Target, the ribosomal-processing cysteine protease Prp from Anaerotignum: MTEITYTMENGRYTLEAKGHAGYDKHGNDIICAAISALLQMGWAGMERECYAKGEQKQEEGYFWFDCVVSDENRKEADTLMKAVIEGLKLIEEGAPEYLKVQQKGGGGNQN

Starting binder, a nanobody: DVQLVESGGGLVQAGGSLRVSCAASGRTESIIAMGWFRQAPGKEREFVAAILIGDDFTYYADSVKGRFTISRDSAKNTVYLQMNSLKPEDTAVYYCAALWPGEEEEKPRRRPLSYWGQGTQVTVSS

This is the structural model for those sequences.
């Protein structure tokens, strides 16, 4: 199971994925490949299309980025992030045993 | 409720090229991703390449980057794997896979949604 948490606020975008995301030793499952492709598309688009500045880290079973974009690129970055998240949510709906997607601050906290 | 049919496998000399195809039929309008996996004799099946159906974003295993290209014909729900600069270690059965999110009726029981073809043999001779 892959657990994804994300934020998008004021031109800053963060995403963290834990679990068997990306190509791994179980890489015989198109679900894992699709999750990995969406995550890579998110970072590649932020960096190359939205000119985001920040950091990215990827290891077996772990993917993370934290970046900011200028006001000029904010609309494009919002659109990209939303598209990635909607793609991940569609997978979650069909395969909830493989993926969980949560926005930080929305996970059941009352404050 | 999706069927996948691979074609285009065969025998090719090292350094050569080959293109395999995977046609999806049935309830294809909801497919999220398609991709290729391969299994060589005595080895576990491994990921080769995937394409996201909406954006056509592509993702490759490191072992094939720069040599293989996955692409899609959206009108036919068909994906292609163009394999260039083939090596004997690329010899394998190549399987097409598709990710389908589930029933149109929304949340019809949260089934695993991977569909697989029967595979096509690619053999690269030295």
């Amino acid at each position: 199971m892959t657990e994804i948490t994300y934020t998008m606020e004021n031109g800053r975008y963060t995403l963290e994925a834990k679990g068997h995301a990306g190509y791994d030793k179980h890489g015989n499952d198109i679900i894992c490949a699709a999750i990995s492709a969406l995550l890579q598309m998110g970072w590649a688009g932020m960096e190359r299309e939205c000119y985001a500045k920040g950091e990215q880290k990827q290891e077996e079973g772990y993917f993370w980025f934290d970046c900011v974009v200028s006001d000029e690129n904010r609309k494009e970055a919002d659109t990209l992030m939303k598209a990635v998240i909607e793609g991940l949510k569609l997978i979650e709906e069909g395969a909830p045993e493989y993926l969980k997607v949560q926005q930080k601050g929305g996970g059941g906290n009352q404050n | 409720d999706v069927q996948l049919v691979e074609s285009g496998g065969g025998l090719v000399q090292a350094g050569g090229s080959l293109r395999v195809s995977c046609a999806a039929s049935g309830r294809t309008e909801s497919i999220i991703a398609m991709g290729w996996f391969r299994q060589a004799p005595g080895k576990e099946r491994e990921f080769v390449a995937a394409i996201l159906i909406g954006d056509d974003f592509t993702y490759y295993a490191d072992s094939v980057k720069g040599r293989f290209t996955i692409s899609r014909d959206s009108a036919k729900n068909t994906v292609y794997l163009q394999m260039n600069s083939l090596k004997p270690e690329d010899t394998a059965v190549y399987y097409c896979a598709a990710l389908w999110p589930g029933e149109e009726e929304e949340k019809p029981r949260r089934r695993p949604l991977s569909y697989w073809g029967q595979g096509t043999q690619v053999t690269v001779s030295s």

The site is mostly helical, spanning target residues N28 to A44 and G87 to A95. Numbering is sequential along each chain, not by an antibody scheme. All structures and binding effects here come from computation, not measurement. Each round changes the baseline, the best binder so far.

Problem. Binder A50 in CDR2 grazes target I30 and A33. What is the predicted effect of A50→F on binding?

Solution. Strongly negative, with no reliable pose. A phenyl ring probably cannot fit where a methyl group sat.

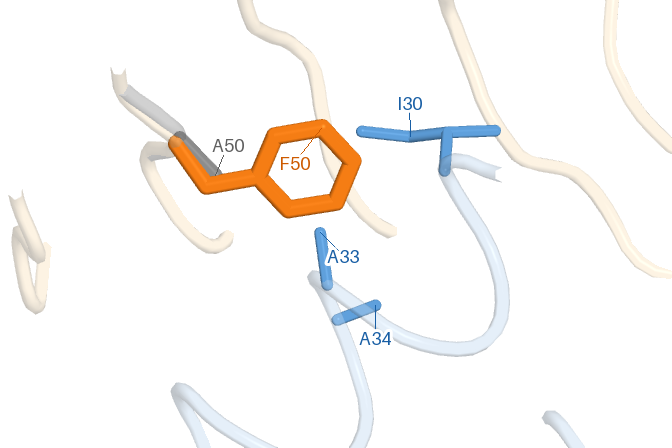
A50→F (old side chain gray, new orange) overlaid on the baseline pose near target I30, A33 and A34 (blue). These views use one predicted model apiece and draw its polar contacts as dashes; the description keeps to bonds found in a majority of the models.

Problem. Binder I32 in CDR1 meets target I91; F57 in CDR2 covers target A37, Q40 and M41. Is I32→R/F57→V predicted to bind more tightly or more loosely?

Solution. Far more loosely, and its placement is uncertain. Charge beside a hydrophobic residue or the lost ring could be responsible.

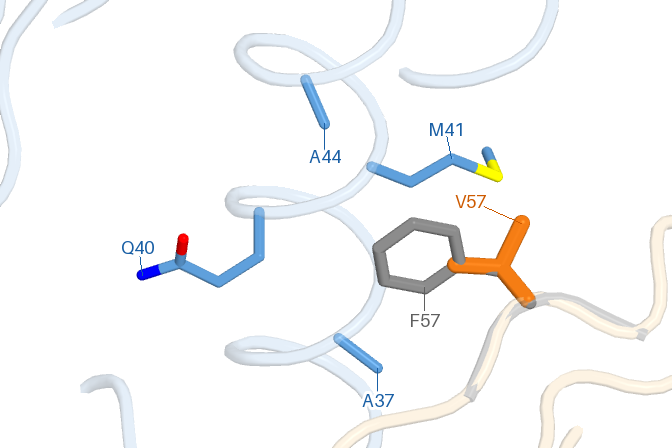
F57→V overlaid near target A37, Q40 and M41.

Problem. Binder Y59 in CDR2 rests against target S36, A37 and Q40; L99 in CDR3 against target I30, I31 and I91. What's the verdict on Y59→F/L99→S?

Solution. Unfavourable: much weaker predicted binding and no dependable pose. Serine likely gives up hydrophobic contact, though the missing tyrosine hydroxyl may also matter.

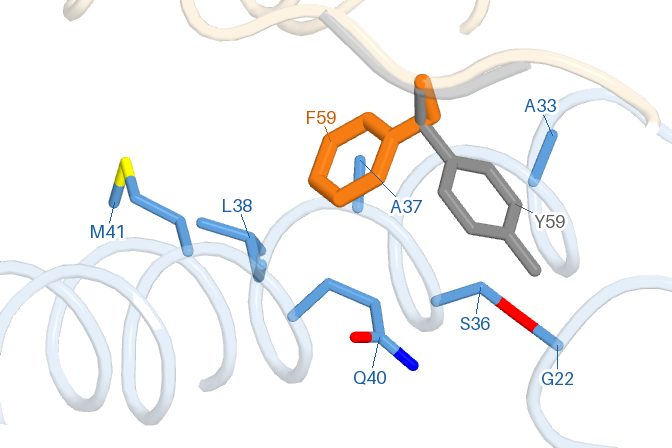
Y59→F overlaid near target S36, A37 and Q40.

Problem. In CDR3, binder A98 brushes target I30, R110 brushes target E97, and L113 contacts target G94. What does A98→W/R110→N/L113→V do to binding?

Solution. The predicted effect is sharply negative, leaving the pose unresolved. Tryptophan may crowd the loop, but the three changes cannot be separated.

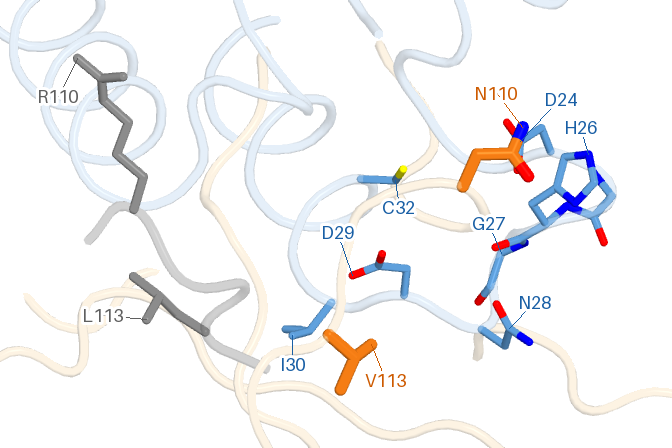
L113→V and R110→N overlaid, with target N28, D29 and I30.

Problem. Binder F57 lies over target A37, Q40 and M41, with A98 just reaching target I30. Does F57→L/A98→R tighten or loosen binding?

Solution. It loosens it greatly in the prediction, and no clear pose emerges. Leucine lacks the flat ring, and arginine may be too large for alanine's place.

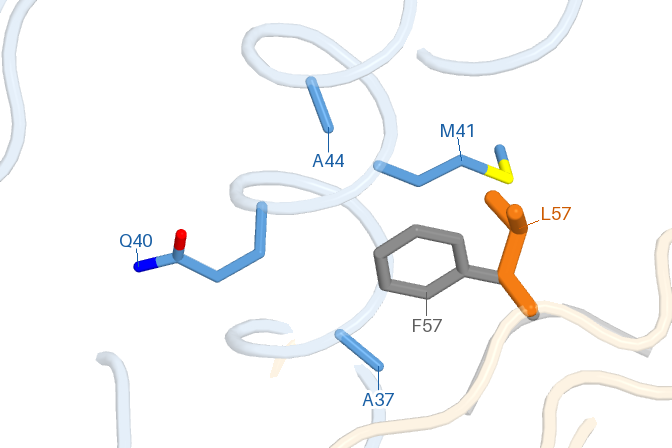
F57→L overlaid near target A37, Q40 and M41.

Problem. Binder D55 in CDR2 touches target M41; P112 in CDR3 has no lasting contact. What's the verdict on D55→T/P112→I?

Solution. Favourable: predicted binding improves, and this becomes the baseline. T55 keeps target M41. I112 meets target I31, I91, G94 and A95 and forms a backbone hydrogen bond with G94, while binder I32 loses target I91 and binder L113 loses target G94. Replacing proline frees a backbone NH, which may help, as may removing charge beside methionine.

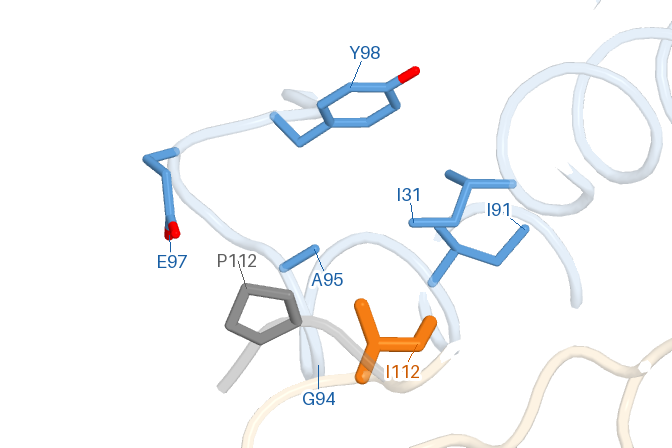
P112→I with target I31, I91, G94 and A95.

Problem. Binder F57 now also reaches target A44, Y59 lies along target S36, A37 and Q40, and L99 contacts target I30 and I31. What is the effect of F57→V/Y59→F/L99→V?

Solution. Strongly negative for predicted binding, with no trustworthy pose. All three side chains shrink, perhaps leaving gaps.

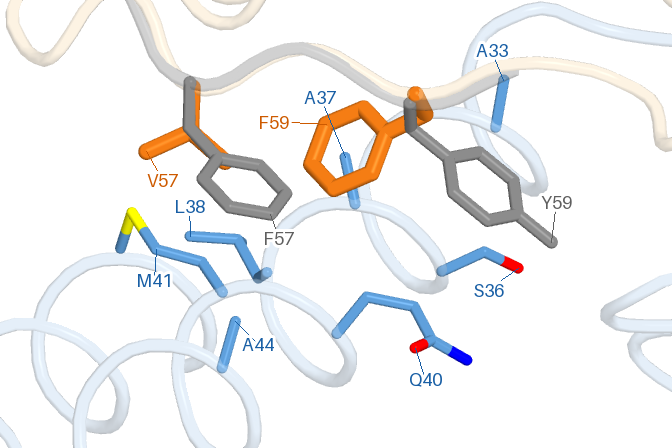
Y59→F and F57→V overlaid near target S36, A37, Q40 and M41.

Problem. Binder G35 in CDR1 skims target I30; F57 covers target A37, Q40, M41 and A44. Is G35→N/F57→Y tighter or looser than the baseline?

Solution. Much looser, as modelled, and the pose is in doubt. Asparagine may lack room, or the new hydroxyl may suit the largely nonpolar patch poorly.

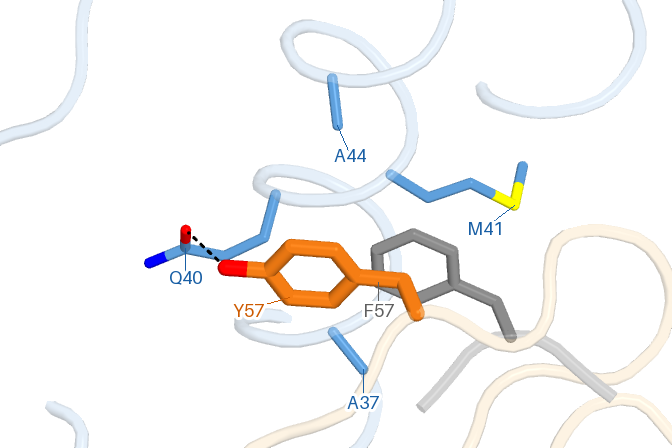
F57→Y with target A37, Q40, M41 and A44.

Problem. Binder A33 in CDR1 lightly touches target I30 and A34, and F57 holds the same patch. What's the verdict on A33→L/F57→Y?

Solution. Unfavourable, with far weaker predicted binding and no settled pose. Tyrosine is shared with the previous round, but both rounds also enlarge a small residue, so the cause stays open.

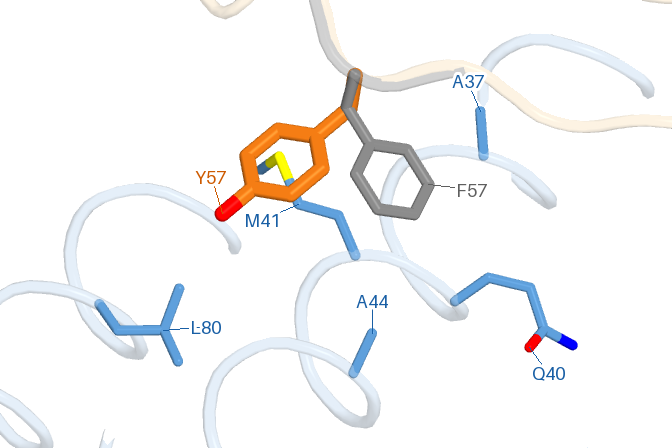
F57→Y overlaid near target M41, A44 and L80.

Problem. In CDR3, binder P101 has no persistent contact and S114 grazes target I30 and I31. How does P101→I/S114→D affect binding?

Solution. Positively, by prediction, and both changes are kept. I101 reaches target L90 and I91, while D114 only brushes target Y23 and I30. Binder I32 shifts from target L90 to I91, and binder E44 gains a hydrogen bond to target H26. The added hydrophobic contact is a plausible, though not isolated, cause.

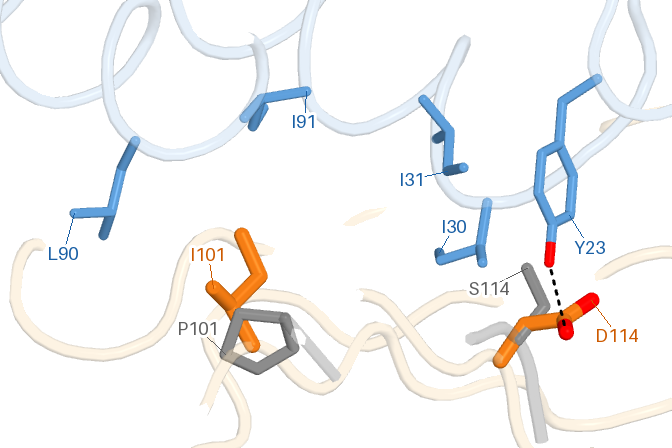
S114→D and P101→I with target Y23, I30, L90 and I91.

Problem. Binder M34 in CDR1 skims target I30; I112 contacts target I31, I91, G94 and A95. Does M34→F/I112→Q bind more tightly or more loosely?

Solution. Far more loosely, in the prediction. F34 still only skims target I30, and Q112 hydrogen-bonds to the target's G94 backbone but loses I91. Binder I32 gains target L90, yet binder F37, E44 and L52 lose target N28, H26 and M41 respectively, suggesting a wider shift.

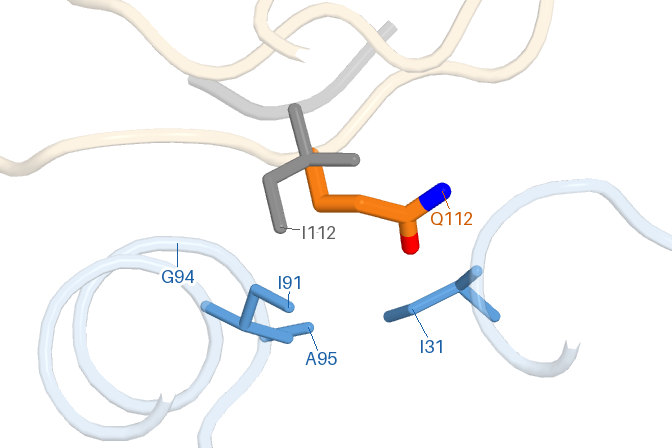
I112→Q with target I31, I91, G94 and A95.

Problem. Binder L52 in CDR2 nestles against target A37, L38 and M41, and I112 against target I31, I91, G94 and A95. What's the verdict on L52→E/I112→N?

Solution. Unfavourable: predicted binding falls steeply, and placement is unreliable. Both changes put polar groups against hydrophobic surface, probably at a cost in shed water.

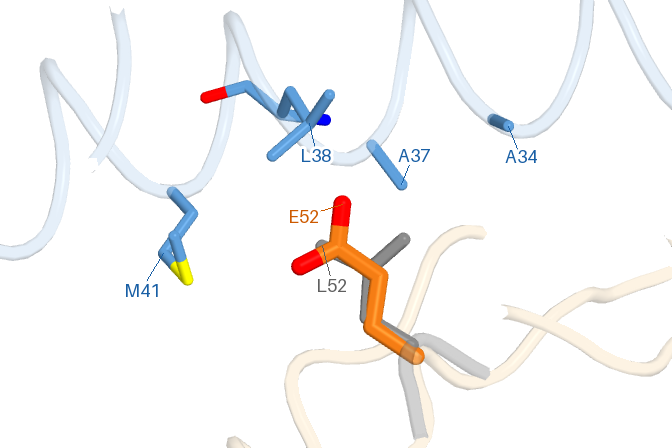
L52→E overlaid near target A37, L38 and M41.

Problem. With binder I112 on those same four target residues, what is the effect of I112→F alone?

Solution. Strongly negative for computed binding. F112 keeps target I31, G94 and A95, but it and binder I32 both lose target I91. The ring may be too bulky to let the surfaces close.

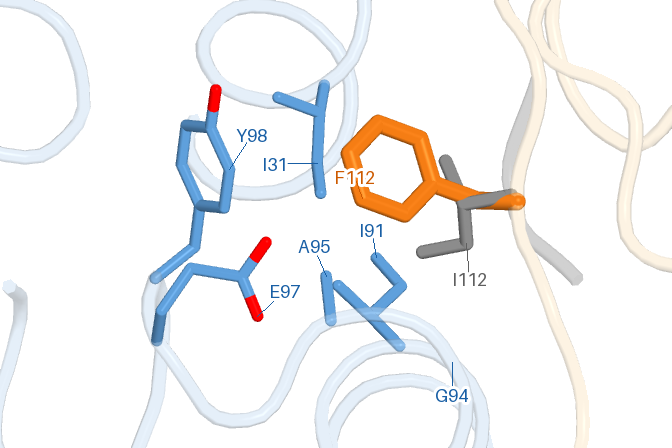
I112→F with target I31, I91, G94 and A95.

Problem. In CDR3, binder W100 has no stable contact, R110 now touches target L90 and salt-bridges target E93, and I112 sits as before. Is W100→E/R110→Y/I112→A tighter or looser?

Solution. Predicted to be much looser, without a credible pose. Tyrosine cannot keep the salt bridge, and tryptophan may have supported the loop; no single change can be blamed.

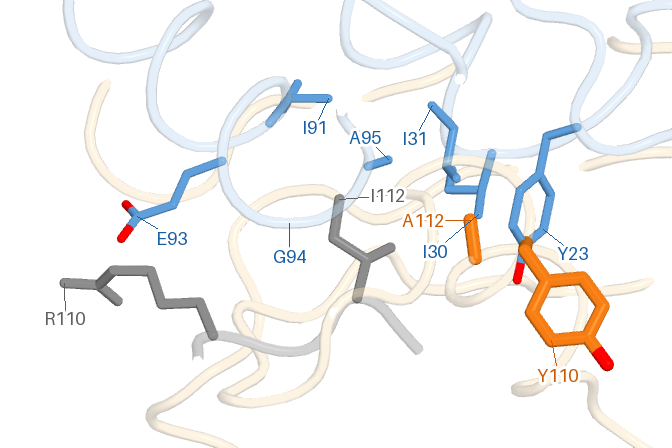
I112→A and R110→Y overlaid near target I91, E93 and G94.

Problem. Binder M34 grazes target I30, L99 contacts target I30 and I31, and R110 pairs with target E93. What's the verdict on M34→R/L99→E/R110→F?

Solution. Unfavourable, with far weaker expected binding and an undetermined pose. Two charges beside isoleucines and a forfeited salt bridge are all plausible costs.

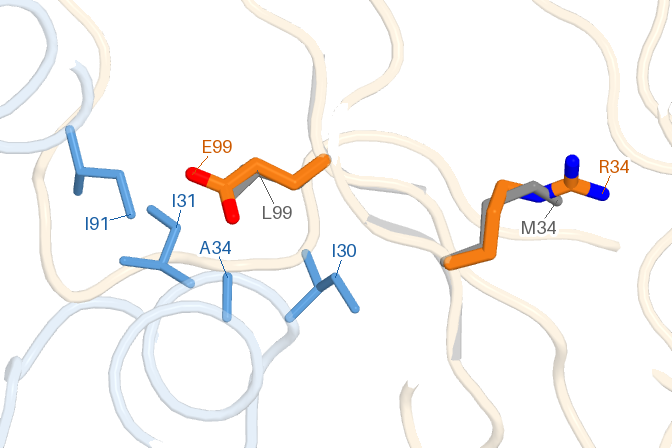
L99→E and M34→R overlaid near target I30 and I31.

Problem. Binder Y59 contacts target S36, A37 and Q40, I101 contacts target L90 and I91, and D114 brushes target Y23 and I30. What is the effect of Y59→G/I101→T/D114→E?

Solution. Negative: predicted binding weakens. G59 loses steady contact, T101 merely grazes target L90, and binder E44 loses its bond to target H26. E114 settles against target I30 and I31, apparently too little compensation.

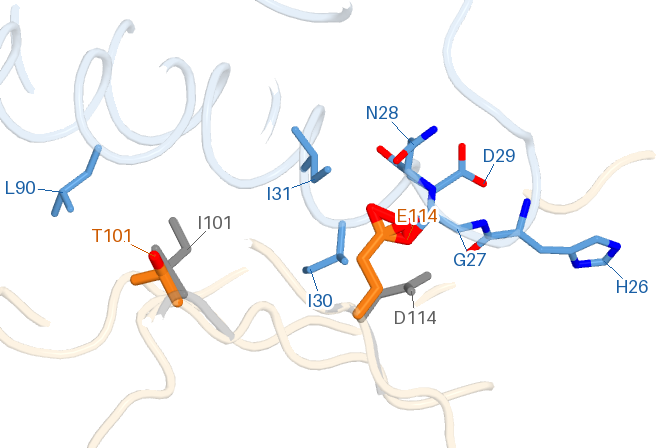
D114→E and I101→T with target I30, I31 and L90.

Problem. Binder I32 touches target I91. Does I32→F bind more tightly or more loosely?

Solution. More tightly, as predicted, making it the new baseline. F32 reaches target A34, L38 and G87. The ring probably fills space between the two helices, outweighing the contacts lost between binder E44, I101 and I112 and target H26, I91 and A95 respectively.

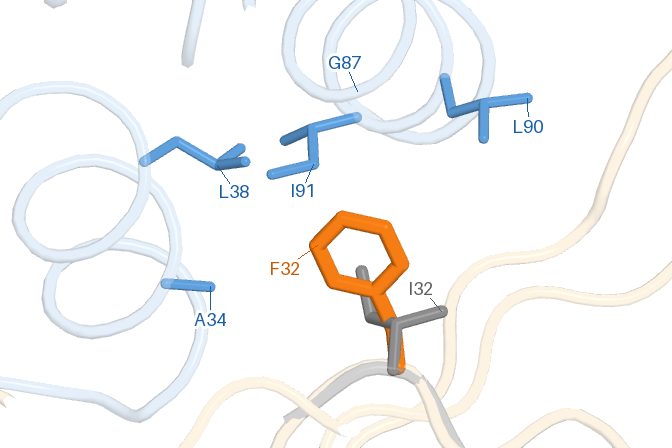
I32→F with target A34, L38, G87 and I91.

Problem. Binder S30 in CDR1 has no regular contact, P108 in CDR3 skims target E93, and I112 meets target I31, I91 and G94. What's the verdict on S30→D/P108→G/I112→A?

Solution. Favourable: modelled binding improves, and all three are kept. D30 and G108 make no steady contact. A112 touches target G94 and forms the backbone hydrogen bond, while binder F32 and I101 gain target I91. Alanine may let them draw closer, although it also appeared in a losing combination and is never tested alone.

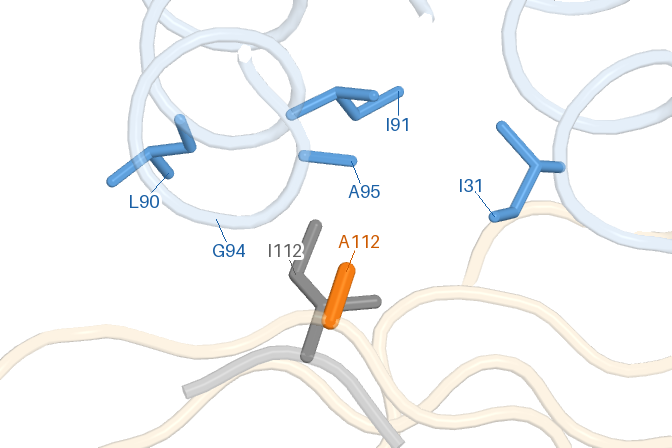
I112→A with target I31, I91 and G94.

This last baseline is the best design, with a confidently modelled interface and far better predicted binding than the start: DVQLVESGGGLVQAGGSLRVSCAASGRTEDIFAMGWFRQAPGKEREFVAAILIGTDFTYYADSVKGRFTISRDSAKNTVYLQMNSLKPEDTAVYYCAALWIGEEEEKGRRRALDYWGQGTQVTVSS

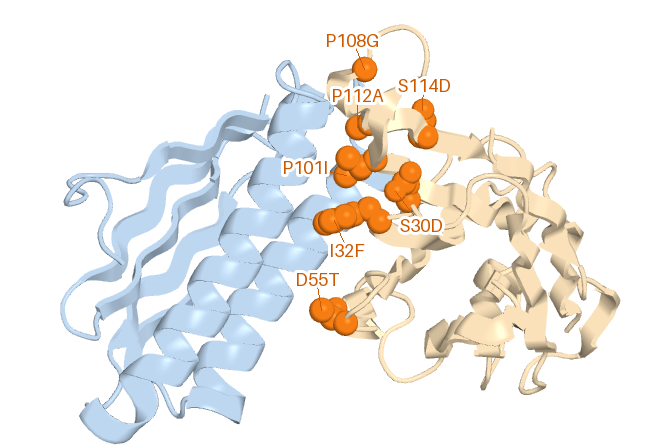
The final complex, target pale blue and binder pale orange, with side chains that differ from the start as orange spheres.

The predictions favor broad hydrophobic coverage of this target. Binder F32 spans target A34, L38, G87 and I91, with aliphatic I101 beside it on target L90 and I91. Binder L52, T55, aromatic F57 and Y59 cover the target helix from S36 to A44. Binder F37, A97 and L99 surround target I30, and binder F47 hydrogen-bonds to target N28. Positively charged R110 complements target E93. Binder position 112 does well with alanine or isoleucine, its backbone able to bond to target G94.

The predictions disfavor phenylalanine at binder positions 50 and 112. With less certainty, since the changes came in groups, they also argue against enlarging binder residues 33, 35 or 98, placing charge at 32, 34, 52 or 99, and replacing F57, Y59, L99 or R110.